Side-chain swaps in a nanobody against BolA-like protein 3

Our target is BolA-like protein 3, from Strongyloididae.

Target sequence: MFRHLSFSLRKLSSQVVTNMEEAVNKVLKESFPKAVKITTEDVSGGCGQHFKIYVESEEFKGKSRIQQHKLVTGALKDYISQWHAVTIDTKAI

Starting nanobody sequence: QVQLVESGGGSVQAGGSLRLSCAASGRTSSIDIMAWFRQAPGKERENVAVILWDDGSTYYAESVKGRFTISRDNAKNTVYLQMNSLKPEDTAVYYCAALAPVSIGPNSDIYVPYWGQGTQVTVSS

Folding the sequences together gives this model.
């Protein structure tokens, strides 16, 4: 009984993480429509505690690293509001 | 690092008001976002309000819109939560949180959350 419940909870946790990756990518595509590359990856082994985000976009042109990252964190306020660690990497083109 | 200390919690009757404070210290110039969370007994911690440090934009959970206001005092590195029209459902431990970066490359930062110890808010009917 408990082993099956534990399996089910772990599987649901992985699916929730996958859905968060998809939802985050959707928000980023909406916020950065000129981005040529957007990736969101759970780097915590499927636990949902640390996401790595990469955004490569024209919208970063002429902006400092701090300004670029603030655009990303502002767009992700709902996911950062869960307040697990997030790695942000940006590139202007 | 960033340290956060909450204060202002207490007991109040339904319909009443409380104002929470969160004083930040340490490397406060790097703070990007601050927020209030709450956790009622037996429930998961949930976001209540968010303030973007740079431009002061605010966002609220639907359950508190129109009743709660997040604000800041940059001179004191302090964030406030004004809670009006309190309901028994607002009973929880309230936590202040801050998001701040640590540089790990030329265009790469890890944004790390910092949490306060929490302050109890109890609303009786």
């Amino acid at each position: 009984m408990f082993r099956h419940l534990s399996f089910s909870l772990r599987k649901l946790s992985s699916q929730v993480v996958t859905n968060m990756e998809e939802a985050v990518n959707k928000v980023l595509k909406e916020s950065f429509p000129k981005a040529v590359k957007i990736t969101t990856e759970d780097v915590s082994g499927g636990c949902g505690q640390h996401f790595k985000i990469y955004v490569e976009s024209e919208e970063f042109k002429g902006k400092s690293r701090i300004q670029q990252h603030k655009l990303v964190t502002g767009a992700l306020k709902d996911y950062i509001s869960q307040w697990h660690a997030v790695t942000i990497d940006t590139k202007a083109i | 690092q960033v340290q956060l200390v909450e204060s202002g919690g207490g007991s109040v009757q339904a319909g009443g008001s409380l104002r929470l404070s969160c004083a930040a210290s340490g490397r406060t110039s790097s703070i990007d976002i601050m927020a209030w969370f709450r956790q009622a007994p037996g429930k998961e911690r949930e976001n209540v309000a968010v303030i973007l440090w740079d431009d002061g934009s605010t966002y609220y959970a639907e359950s508190v819109k129109g009743r709660f206001t997040i604000s800041r005092d940059n001179a004191k590195n302090t964030v406030y939560l004004q809670m009006n029209s309190l309901k028994p459902e607002d009973t929880a431990v309230y936590y202040c949180a801050a998001l701040a970066p640590v540089s790990i490359g030329p265009n790469s930062d890890i944004y790390v959350p910092y949490w306060g110890q929490g302050t109890q808010v109890t609303v009786s009917s």

Every effect described here rests on how a model rates a predicted interface, so structures and outcomes alike are computed, not measured.

We begin with Asn107Tyr and Ile110Thr, in the nanobody's CDR3 loop. Asn107 hydrogen-bonds through its backbone to target His69 and Thr90, and Ile110 rests against target His50 and Ala85. Predicted affinity is much higher, and this mutant becomes the parent sequence, on which we build. Tyr107 only grazes the target, while Thr110 hydrogen-bonds to target Thr87. Threonine may suit this spot by keeping isoleucine's branched, strand-friendly shape while adding a hydroxyl, though we cannot separate the swaps.

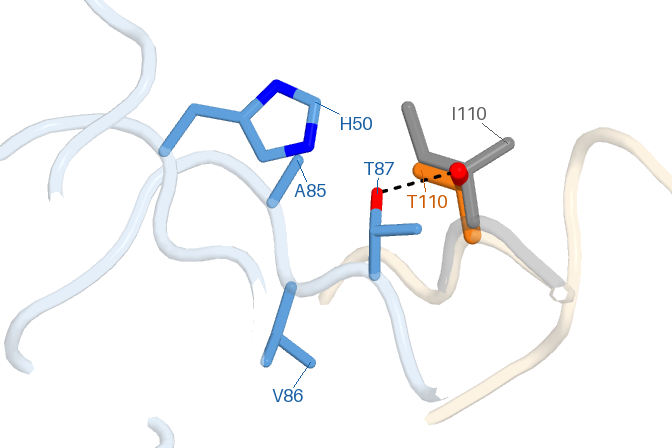
Ile110Thr, with the old side chain gray, the new one orange, and target His50, Ala85, Val86 and Thr87 blue. Throughout, dashed lines are the polar contacts of just the one model drawn; some don't hold up in repeat predictions, and the text doesn't count them.

Next come Ile104Tyr and Thr110Trp. Ile104 brushes target Arg65, and Thr110 has that bond to target Thr87. The mutant comes out far behind in the prediction and cannot be placed reliably on the target. Perhaps tryptophan is too bulky for position 110.

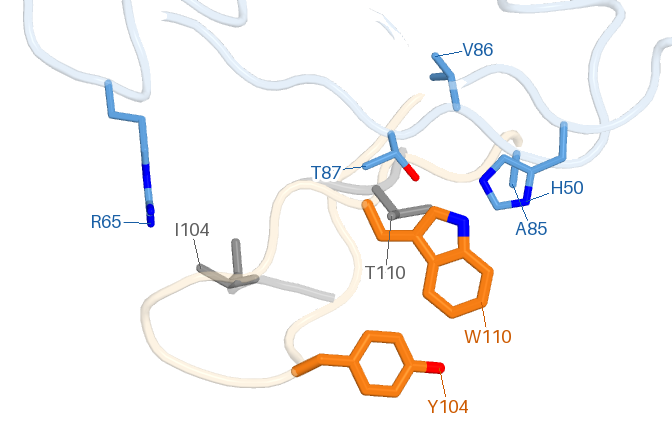
Thr110Trp and Ile104Tyr, with target His50, Arg65, Ala85 and Thr87.

Now take Pro106Tyr with Tyr107Asp. The Pro106 backbone hydrogen-bonds to target Arg65, while Tyr107 skims target Arg65, Ile88 and Asp89. Predicted affinity is essentially unchanged, so we keep the parent sequence. Neither new residue holds a contact, and the nanobody's Gly105 loses its bond to target Arg65, which suggests these loop contacts are dispensable.

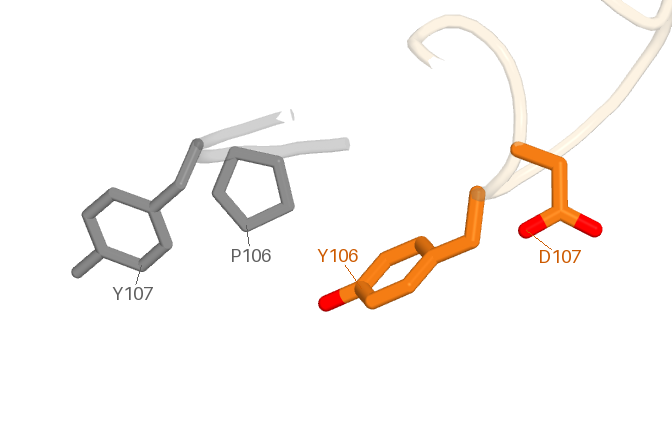
Tyr107Asp and Pro106Tyr, with the old nanobody laid onto the new pose.

What about Tyr107Phe with Pro113Ile? Tyr107 touches the target only lightly, and Pro113 sits against target Ile80. Predicted affinity is much lower, with no dependable pose. Position 107 has just tolerated a more drastic swap, so suspicion falls on isoleucine at 113.

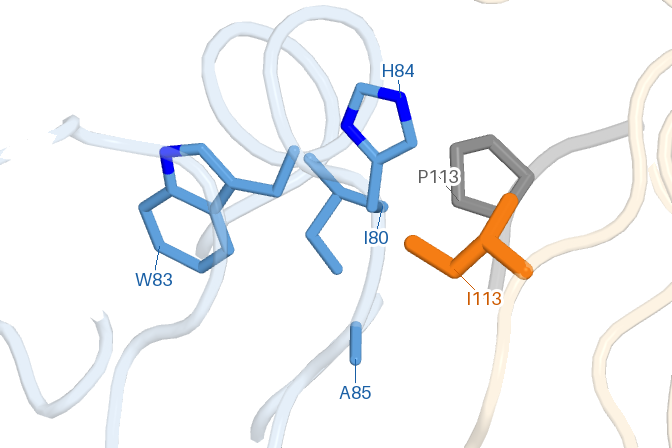
Pro113Ile, with target Ile80, Trp83, His84 and Ala85.

Leu99Phe replaces a CDR3 leucine lying against target Thr73, while Tyr107Asn returns that lightly engaged position to its starting residue. In the prediction, this pair falls far behind. Asn107 recovers its backbone bonds, Phe99 meets target Ile80 and Ser81, and the nanobody's Pro113 loses touch with target Ile80. The larger ring may be crowding the proline out, although the reversal at 107 could also contribute.

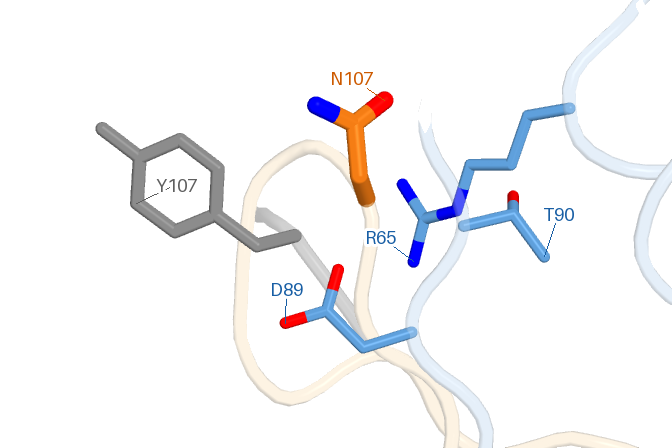
Tyr107Asn, with target Arg65, Asp89 and Thr90.

Ile104Gly and Tyr107Ile both replace residues that just skim target Arg65. The prediction is about level, and the parent sequence stays. Gly104 has no lasting contact, and Ile107 reaches target Ile66. The nanobody's Tyr111 gains a hydrogen bond to target His69, while its Gly105 and Pro106 let go of target Arg65. Gains and losses may simply cancel.

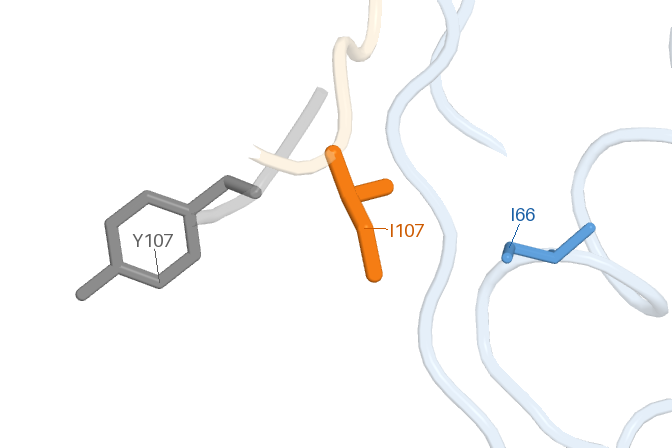
Tyr107Ile beside target Ile66, with the old nanobody laid onto the new pose.

Consider Gly105Ala with Tyr111Asp. The Gly105 backbone bonds to target Arg65. Tyr111 lies against target His69, Thr73 and Ile88, and pairs its backbone with target Val86. This mutant has much lower predicted affinity and no trustworthy placement. Putting a charge where an aromatic ring nestles is probably costly, though losing the glycine may hurt too.

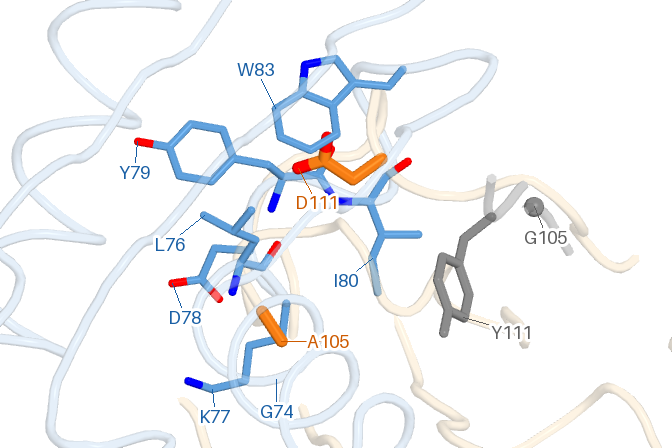
Tyr111Asp and Gly105Ala laid onto the earlier pose, with target residues including Gly74, Lys77, Ile80 and Trp83.

Asp32Leu and Asp109Tyr each remove a negative charge. Asp32, in CDR1, touches target Lys70 and hydrogen-bonds to target Thr73. Asp109 makes a salt bridge with target Arg65, a hydrogen bond to target His69 and a backbone pairing with target Ile88. The mutant comes out behind in the prediction. The new side chains touch the same neighbours and the backbone pairing survives, but the salt bridge and side-chain hydrogen bonds are gone. Packing alone seems a poor substitute on this polar, positive surface.

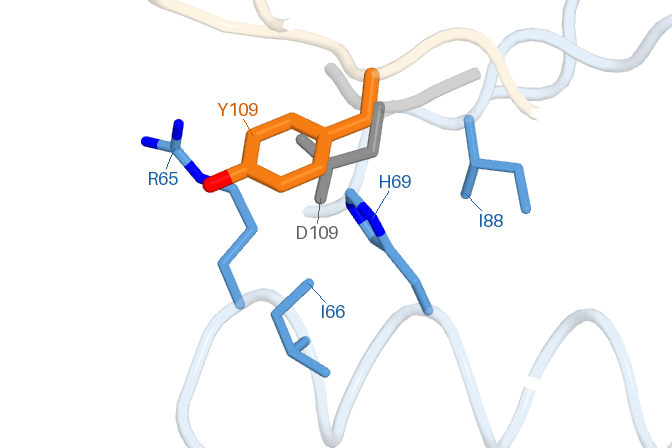
Asp109Tyr, with target Arg65, Ile66, His69 and Ile88.

With Gly105Thr and Pro106Phe, we change neighbours whose backbones bond to target Arg65. Predicted affinity is far lower, and the pose is uncertain. Glycine and proline favor tight turns, so the replacements may distort the loop.

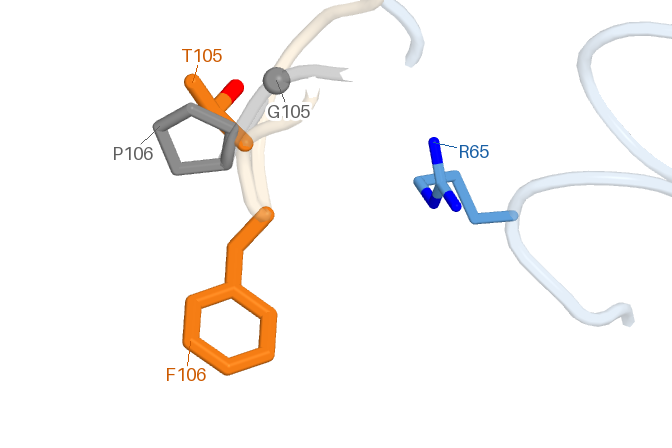
Pro106Phe and Gly105Thr, with target Arg65.

Now Ile104Tyr is paired with Val112Lys. Ile104 brushes target Arg65, and Val112 leans on target Ala85. This mutant comes out ahead in the prediction, and both swaps enter the parent sequence. Tyr104 has no stable contact, Lys112 grazes target His84 and Ala85, and the nanobody's Tyr111 gains a hydrogen bond to target His69. That bond has appeared before without a net benefit, so the contacts do not really explain the gain. The result does point to Thr110Trp as the likelier problem in the earlier Ile104Tyr mutant.

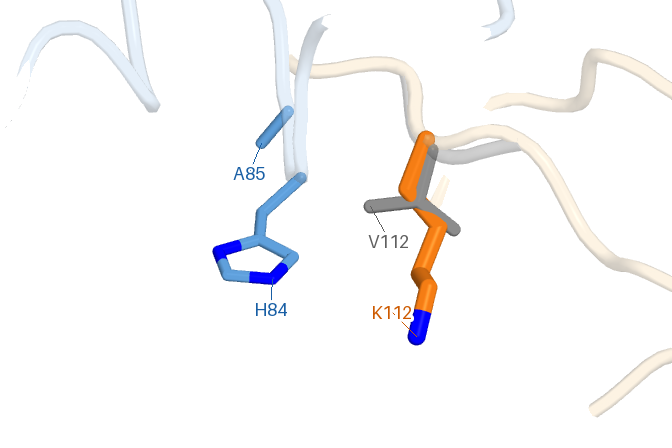
Val112Lys, with target His84 and Ala85.

We turn to Ser57Asn and Pro113Trp. Ser57, in CDR2, has no regular partner, while Pro113 rests on target Ile80. Predicted affinity is much higher, and we carry both swaps forward. Asn57 remains unengaged. Trp113 covers target Ile80 and Ser81, hydrogen-bonds to the backbone of that Ile80, and pairs its own backbone with target His84. The nanobody's framework Asn47 also reaches target Ser81, while some packing elsewhere is lost. Tryptophan is the likely source of the gain, though it is not tested alone: it offers a broad ring, a ring NH, and the backbone NH that proline lacks.

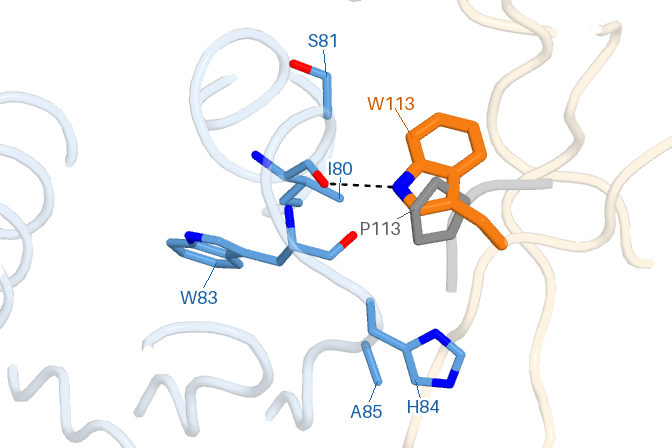
Pro113Trp, with target Ile80, Ser81, Trp83, His84 and Ala85.

Pro106Glu and Trp113Tyr replace the proline bonded to target Arg65 and the tryptophan engaging target Ile80, Ser81 and His84. Here predicted affinity is lower. Glu106 keeps the backbone bond. Tyr113 preserves the packing but loses tryptophan's hydrogen bonds, suggesting that an aromatic ring does only part of the job.

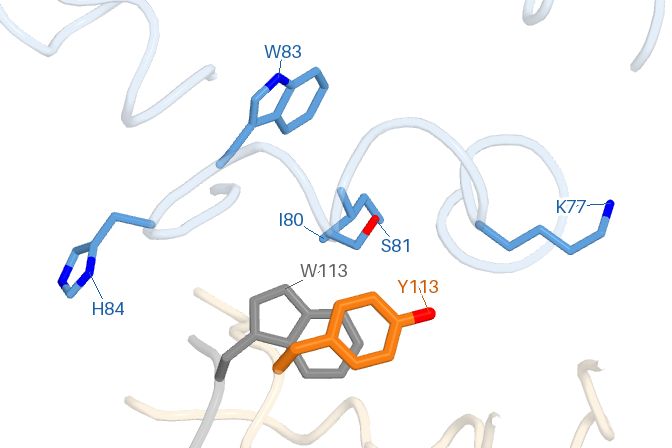
Trp113Tyr, with target Lys77, Ile80, Ser81, Trp83 and His84.

Another mutant combines the same Trp113Tyr with Ser108Pro, at a serine touching target Asp89. It comes out far behind in the prediction. Tyr113 again only packs, Pro108 scarcely reaches target Thr87 and Ile88, and the loop's backbone bonds to target Arg65 disappear. The larger drop suggests that a rigid proline at 108 bends the loop unfavorably.

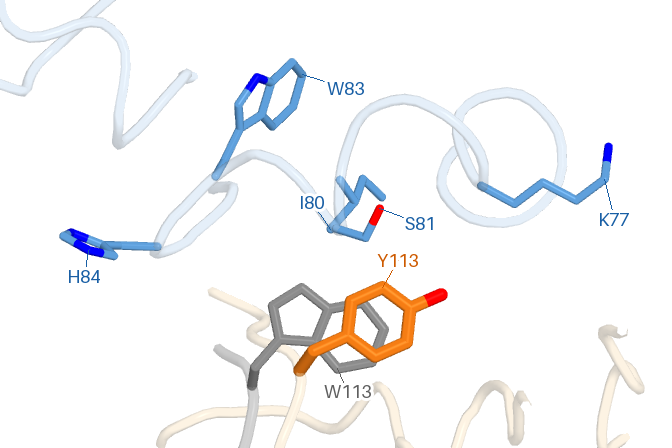
Trp113Tyr in this mutant, with target Lys77, Ile80, Ser81, Trp83 and His84.

Suppose we make Ser108Glu and Asp109Glu. Ser108 touches target Asp89, and Asp109 bonds to target Arg65, His69 and Ile88. The prediction puts this mutant behind. Glu108 gains a salt bridge with target Lys52 but sits near the negative target Asp89. Glu109 keeps the salt bridge and backbone pairing, yet loses the hydrogen bond to target His69. Charge repulsion, extra length at 109, or both may outweigh the new bridge.

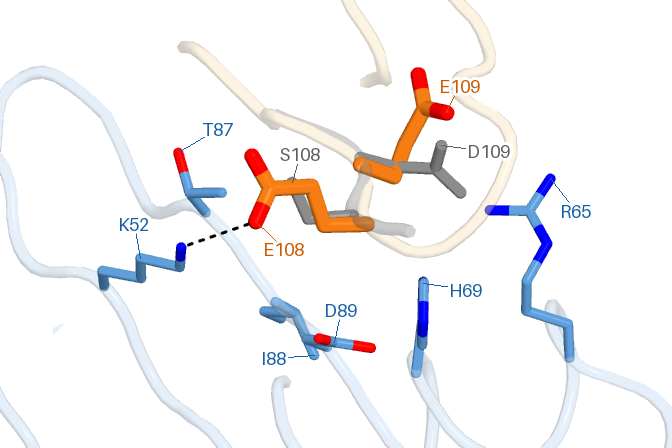
Asp109Glu and Ser108Glu, with target Lys52, Arg65, His69 and Asp89.

Next are Tyr59Phe and Leu99Gly. Tyr59, in CDR2, lies against target Lys77, and Leu99 now touches target Thr73 and Ile80. Predicted affinity is much lower, and no reliable pose emerges. Removing leucine's side chain plausibly leaves a hole, though the lost tyrosine hydroxyl may also matter.

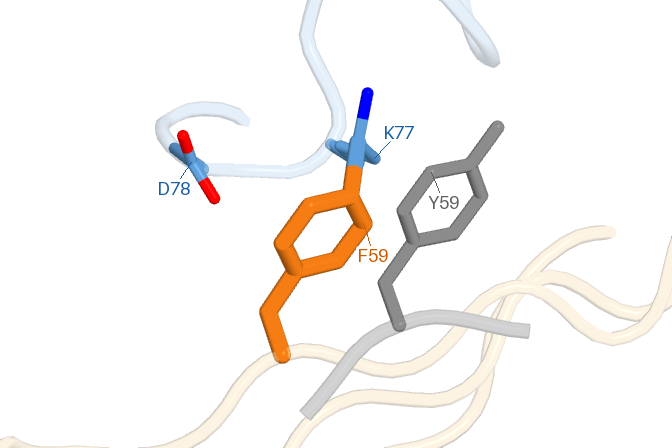
Tyr59Phe, with target Lys77 and Asp78.

Leu99Ile and Tyr107Phe change that same leucine and the tyrosine skimming the target around Arg65 and Asp89. The pair comes out behind in the prediction. Phe107 stays marginal, Ile99 keeps target Ile80 but loses target Thr73, and the nanobody's Trp113 no longer pairs with target His84. Branching closer to the backbone at 99 may disturb this cluster.

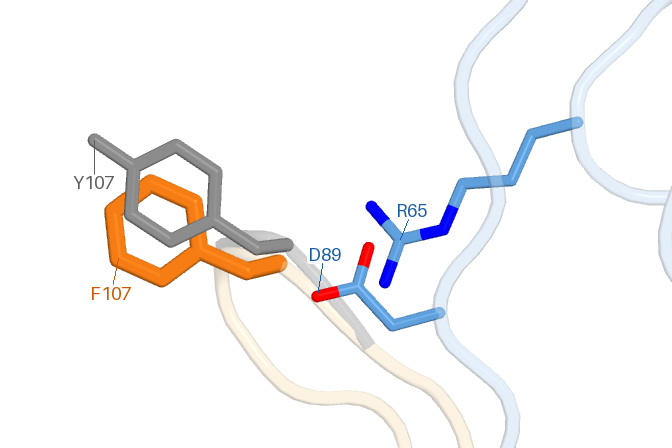
Tyr107Phe, with target Arg65 and Asp89.

Gly105Asn and Pro106Gly bring us back to the residues whose backbones bond to target Arg65. Predicted affinity is lower. Neither replacement stays in contact, and the nanobody's Asp109 loses its hydrogen bond to target His69. We have seen those bonds go without a cost, so loop shape may matter more here.

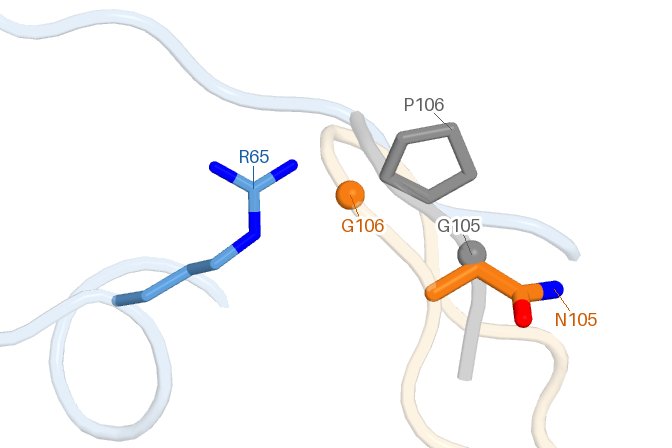
Pro106Gly and Gly105Asn, with target Arg65.

The best design overall carries Ser57Asn, Ile104Tyr, Asn107Tyr, Ile110Thr, Val112Lys and Pro113Trp. Its interface is confidently modelled, and its predicted affinity is much higher than the starting nanobody's.

Final sequence: QVQLVESGGGSVQAGGSLRLSCAASGRTSSIDIMAWFRQAPGKERENVAVILWDDGNTYYAESVKGRFTISRDNAKNTVYLQMNSLKPEDTAVYYCAALAPVSYGPYSDTYKWYWGQGTQVTVSS

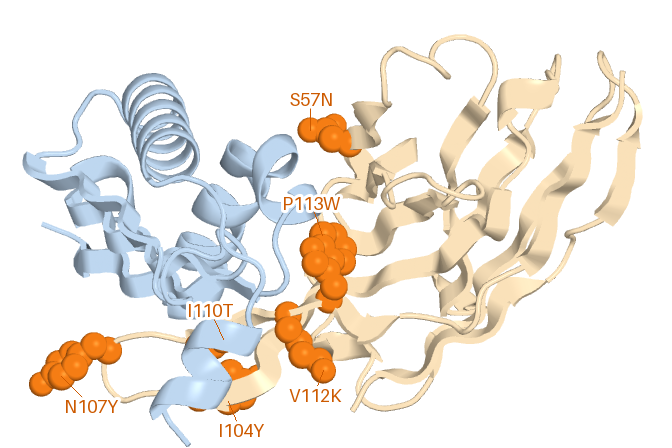
The whole final complex, with the target pale blue, the nanobody pale orange, and side chains that differ from the start as orange spheres.

So what does this target want? The predictions favor a CDR3 whose backbone, at 109, 111 and 113, pairs with target Ile88, Val86 and His84. Along that stretch they favor aspartate at 109 for target Arg65 and His69, a small hydroxyl-bearing threonine at 110 for target Thr87, tyrosine at 111 against target His69 and Ile88, and tryptophan at 113, both packing and hydrogen-bonding at target Ile80. The nanobody's Leu99 fills in beside target Thr73 and Ile80, while its Asp32, Asp54 and Tyr59 meet target Thr73, Lys70 and Lys77, respectively.

Nanobody positions 104 and 107 look more forgiving. The predictions lean against replacing Gly105, putting proline or glutamate at 108, adding bulk at 110 or charge at 111, and reshaping Leu99. Because the swaps come in pairs, each of these preferences remains an inference.